# A minibinder for O-acetyl-ADP-ribose deacetylase

The surface covered by the binder in this study was a patch of loops on O-acetyl-ADP-ribose deacetylase, where glycine-rich stretches lay among polar, charged and hydrophobic side chains.

Target sequence: MQRFSIVKGDIVKAKTDAIVNAANTSLLGGGGVDGAIHRAAGEELLEECKSLNGCERGEAKITKGYNLKANYVIHTPGPIWRGGKWGEDELLKNCYENSLRLAKENGLKTVAFPSISTGVYCFPVERAAKIAVNVICSFLQLDTSLEKVIMICFDEDTKEAYINAFEEYKGKDFV

Starting minibinder, 75 residues: RFGKISADELEKLYELYKKDPYEVVKALEKRFGADLVKDFLKKSPQFVDLLNNPPKNLDEFMERLLSAMYAYNQQ

The structures and the changes in binding all came from prediction, and none was measured. Each mutant was made from the best design so far and compared with it. The starting design could not be placed on the target with confidence, so its contacts were unknown.

Mutant 1. Glu63→Lys reversed a charge in the binder's fifth helix, where the glutamate had no identifiable partner. The predicted call was worse. The mutant also lacked a reliable placement, leaving no contacts to explain the decline.

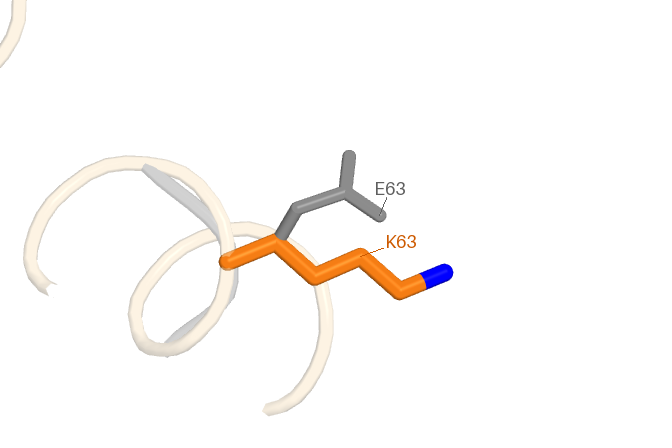
Glu63→Lys, with the old binder laid onto the new pose, the old side chain gray and the new one orange; target residues, blue in close-ups, were too distant to draw. The close-ups each come from a single predicted structure, whose polar contacts are dashed; the text follows the consensus of the predictions, so the two can differ.

Mutant 2. Leu58→Lys and Glu63→Lys replaced a hydrophobic and an acidic residue in the fifth helix, neither with known contacts. Against the target, the pair made for a worse predicted binder. Its position remained uncertain, and the effect of Lys58 could not be separated from that of Lys63.

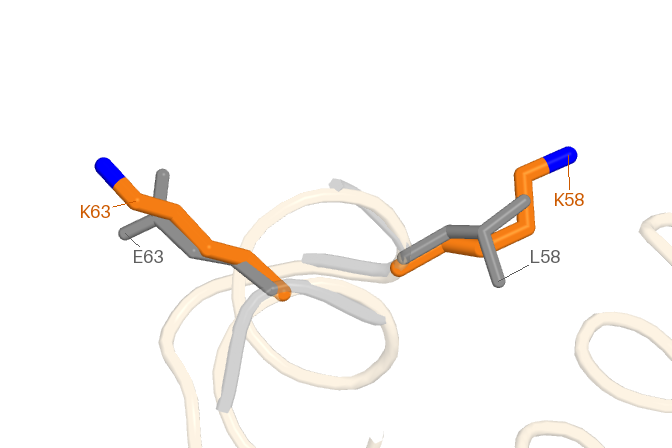
Leu58→Lys and Glu63→Lys, with the old binder laid onto the new pose and no target residue near enough to draw.

Mutant 3. Glu11→His exchanged an acid in the binder's first helix, its partners unknown, for a largely neutral ring. In predicted standing, it underperformed the best design so far. The histidine could not be placed reliably, so the loss of a useful charge was only a possible explanation.

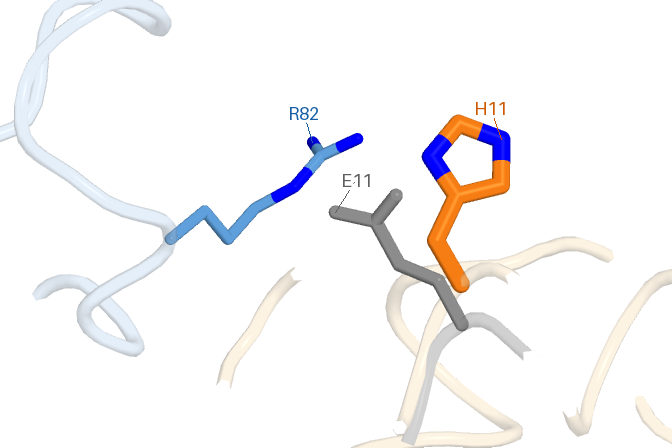
Glu11→His, shown with target Arg82.

Mutant 4. Leu58→Tyr put a larger, aromatic side chain in the fifth helix, in place of a leucine with no assigned contacts. Against the target, this mutant was predicted to perform worse than the best design so far. No dependable arrangement emerged to show why.

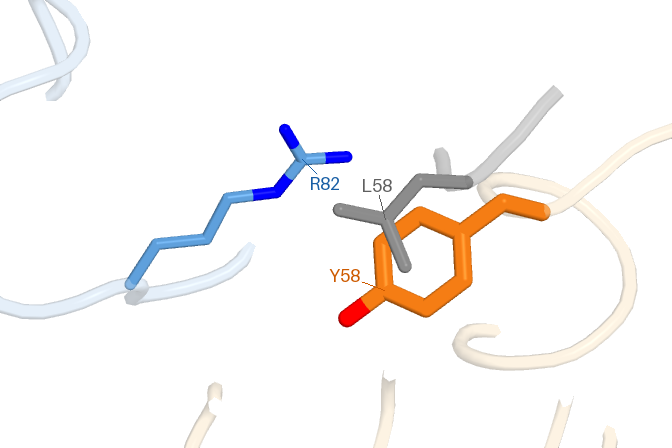
Leu58→Tyr, shown with target Arg82.

Mutant 5. Asp59→Trp replaced the next residue, a small acid of unknown role, with a bulky indole. The computed verdict was worse. The complex was again poorly defined, and either added bulk or lost charge could have been responsible.

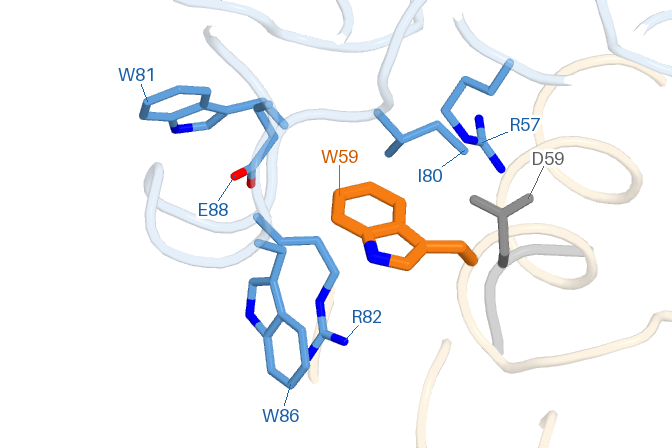
Asp59→Trp, shown with target Arg57, Ile80, Trp81, Arg82, Trp86 and Glu88.

Mutant 6. Glu63→Thr swapped the fifth-helix glutamate, still without known partners, for a short, neutral side chain. The edit made for a poorer binder in the prediction, with no settled position on the target. Since both lysine and threonine had fallen short, the glutamate's charge or reach probably mattered.

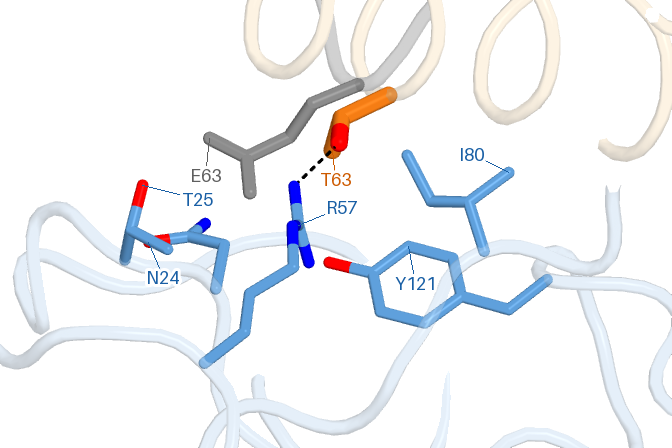
Glu63→Thr, shown with target Asn24, Thr25, Arg57, Ile80 and Tyr121.

Mutant 7. Asp59→Thr removed a fifth-helix charge, its contacts likewise unresolved, with little change in size. It was computed to underperform the best design so far, which remained the starting sequence. No contacts could be trusted, but losses with both a small and a large neutral residue suggested a preference for the acid.

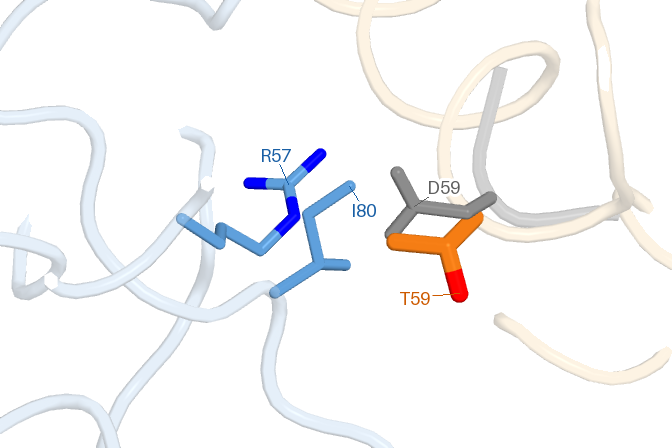
Asp59→Thr, shown with target Arg57 and Ile80.

Mutant 8. Ser67→Asn replaced a fifth-helix hydroxyl that had no established partner with a longer amide. This mutant was predicted to perform better than the best design so far, and the edit was carried forward. The binder now took a defined position, with its Asn67 hydrogen-bonded to target Asn24. The amide's extra reach, and its separate donor and acceptor groups, probably helped seat the helix against the loops.

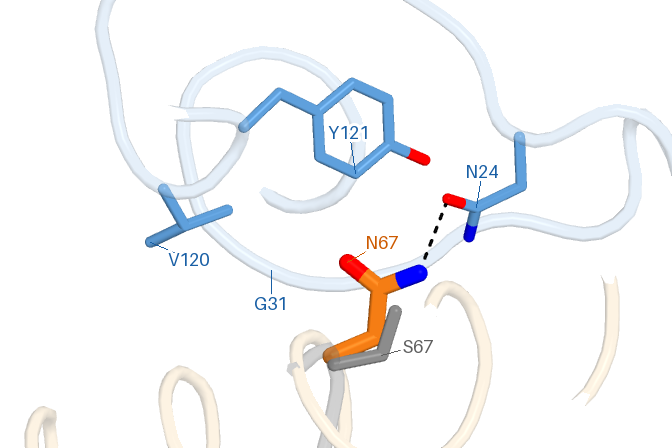
Ser67→Asn, shown with target Asn24, Gly31, Val120 and Tyr121.

Mutant 9. Ala7→Glu introduced an acid into the first helix, where the alanine's methyl group rested against target Arg82. The predicted call was far worse. The binder lost its defined position. Although glutamate can pair with arginine, this close contact may have left no room for a longer side chain.

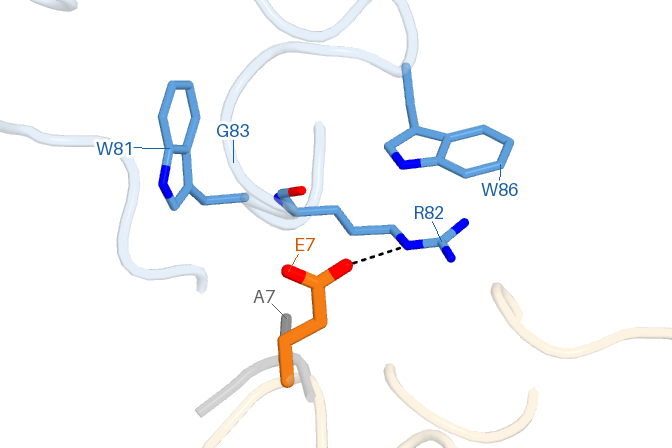
Ala7→Glu, shown with target Trp81, Arg82, Gly83 and Trp86.

Mutant 10. Ala7→Arg placed a long, positive side chain at the same contact with target Arg82. Against the target, it made for a far worse predicted binder, again without a reliable placement. Repulsion between the arginines could have contributed, but large losses with both charges pointed to size as the likelier common cause.

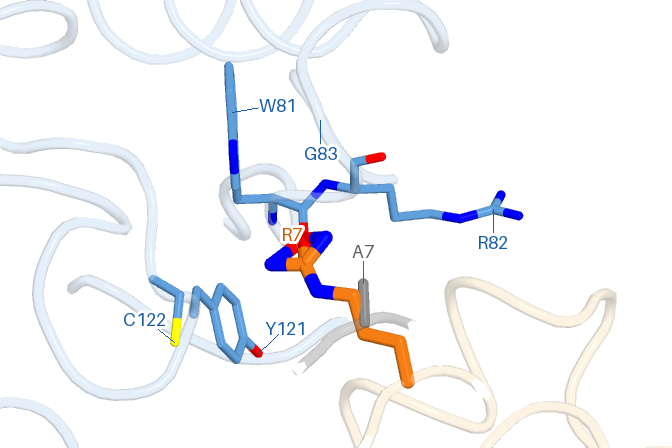
Ala7→Arg, shown with target Trp81, Arg82, Gly83, Tyr121 and Cys122.

Mutant 11. Tyr70→Gln substituted a flexible amide for a fifth-helix ring that lay against target Gly31, Gly32 and Val120. In predicted standing, it outperformed the best design so far and took its place. Gln70 kept contact with Gly31 and Val120. Elsewhere, binder Asn67 gained a hydrogen bond to the backbone of target Gly31, and binder Gln74 came to rest against that glycine. The slimmer side chain probably let the helix fit more closely to a loop whose glycines left its backbone exposed.

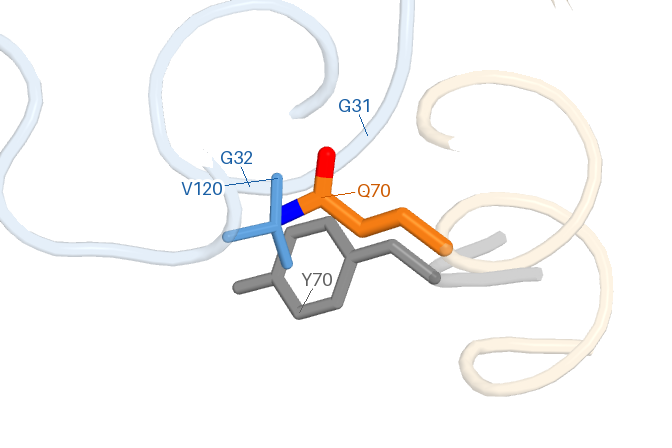
Tyr70→Gln, shown with target Gly31, Gly32 and Val120.

Mutant 12. Ser6→Lys added length and positive charge in the loop before the first helix, where the serine had no lasting contact with the target. The mutant was predicted to perform better than the best design so far, and the edit was kept. Lys6 only grazed target Cys122, too little to explain the gain.

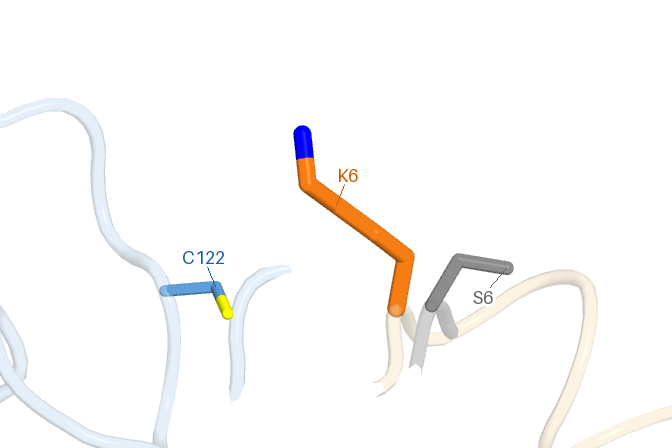
Ser6→Lys, shown with target Cys122.

Mutant 13. Glu63→Ser shortened a fifth-helix residue whose partners were now visible. The glutamate lay against target Asn24 and Thr25, hydrogen-bonded to both the backbone and side chain of Thr25, and formed a salt bridge with target Arg57. The computed verdict was far worse. The mutant had no dependable position, probably because serine lacked the reach and charge to sustain that network. The same reading fitted threonine, also short and neutral, and lysine, long but oppositely charged.

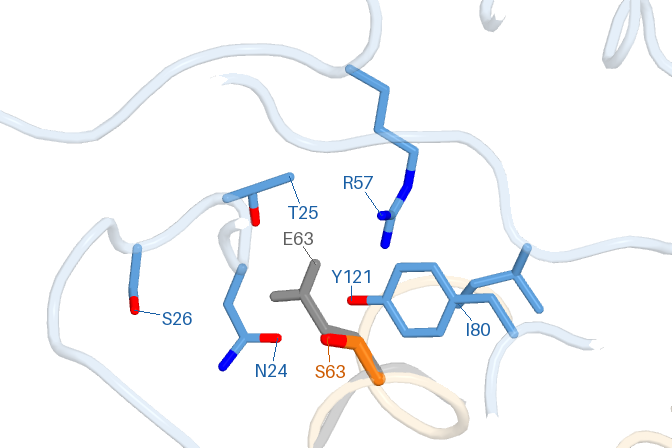
Glu63→Ser, with the mutant laid onto the earlier design's pose beside target Asn24, Thr25, Ser26, Arg57, Ile80 and Tyr121.

Mutant 14. Asp8→Glu and Gln74→Asp came together. Asp8, in the first helix, had no persistent target contact, while Gln74, near the end of the fifth, touched target Gly31 and hydrogen-bonded to the backbone of Gly32. The pair made for a better predicted binder, and both edits were retained. Glu8 found no steady partner either, and Asp74 kept the Gly32 bond while giving up the Gly31 contact. A short carboxylate is well suited to accepting a hydrogen bond from a backbone NH, but neither edit was tried alone, so neither could be credited.

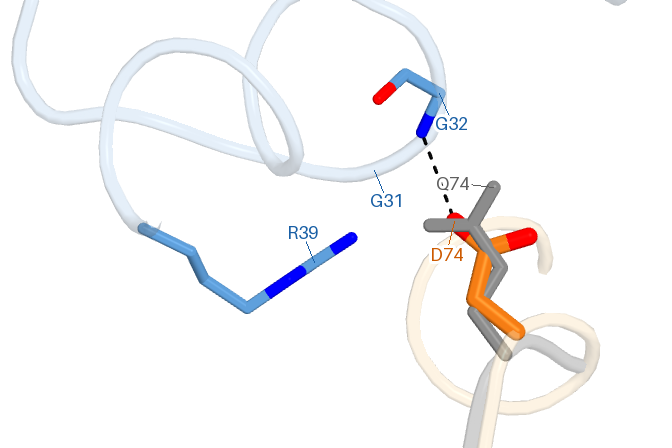
Gln74→Asp, shown with target Gly31, Gly32 and Arg39.

Mutant 15. Leu66→Tyr enlarged a fifth-helix side chain that nestled against target Ile80 and Tyr121. It was predicted to underperform the best design so far by a wide margin and was not kept. Tyr66 still touched both residues and also reached target Val120, so lost contacts at this position did not explain the result. The rigid ring may have crowded the hydrophobic patch or buried its hydroxyl without a partner.

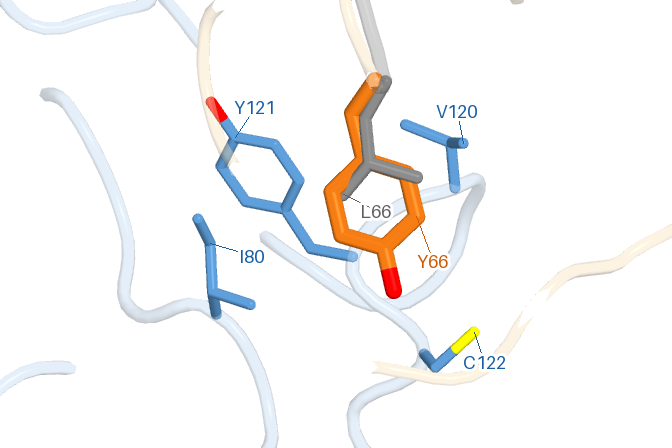
Leu66→Tyr, shown with target Ile80, Val120, Tyr121 and Cys122.

The best design overall was mutant 14, which carried Ser6→Lys, Asp8→Glu, Ser67→Asn, Tyr70→Gln and Gln74→Asp. It was predicted to be a far better binder than the starting design, and its interface was modelled with confidence.

Final sequence: RFGKIKAEELEKLYELYKKDPYEVVKALEKRFGADLVKDFLKKSPQFVDLLNNPPKNLDEFMERLLNAMQAYNDQ

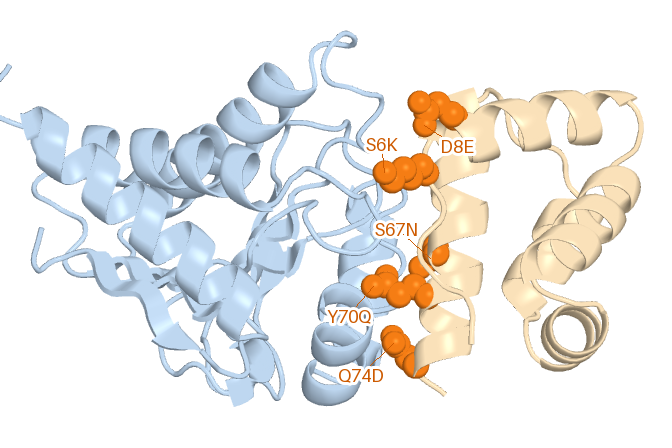
The whole final complex, with the target pale blue, the binder pale orange and the side chains that differed from the start as orange spheres.

For this target, the predictions favored an interface carried mainly by one face of the binder's fifth helix. At one end, Asp59 and Glu63 formed salt bridges with target Arg57, and Glu63 also hydrogen-bonded to Thr25. Beside them, flexible nonpolar side chains supplied the packing, with Met62 against target Ile80 and Arg82, and Leu66 against Ile80 and Tyr121. Farther along, polar residues of modest size suited the glycine-rich loop. Asn67 and Asp74 bonded to the backbone of target Gly31 and Gly32 respectively, while Gln70 lay across both glycines and Val120.

The binder's amino-terminal region completed the site. Its small Ala7 and acidic Glu11 met target Arg82 through packing and a salt bridge, and its Lys4 bonded to the backbone of target Gly119 and touched Cys122. Lys4 and Met62 were never varied, so their roles rested on modelled contacts alone.

The predictions argued against removing the acids at binder positions 11, 59 and 63, placing long charged side chains at position 7, or putting tyrosine at positions 58, 66 or 70. They favored acids facing the target's arginines, compact hydrogen-bonding groups facing its exposed backbone, and no added bulk where alanine and leucine already fitted.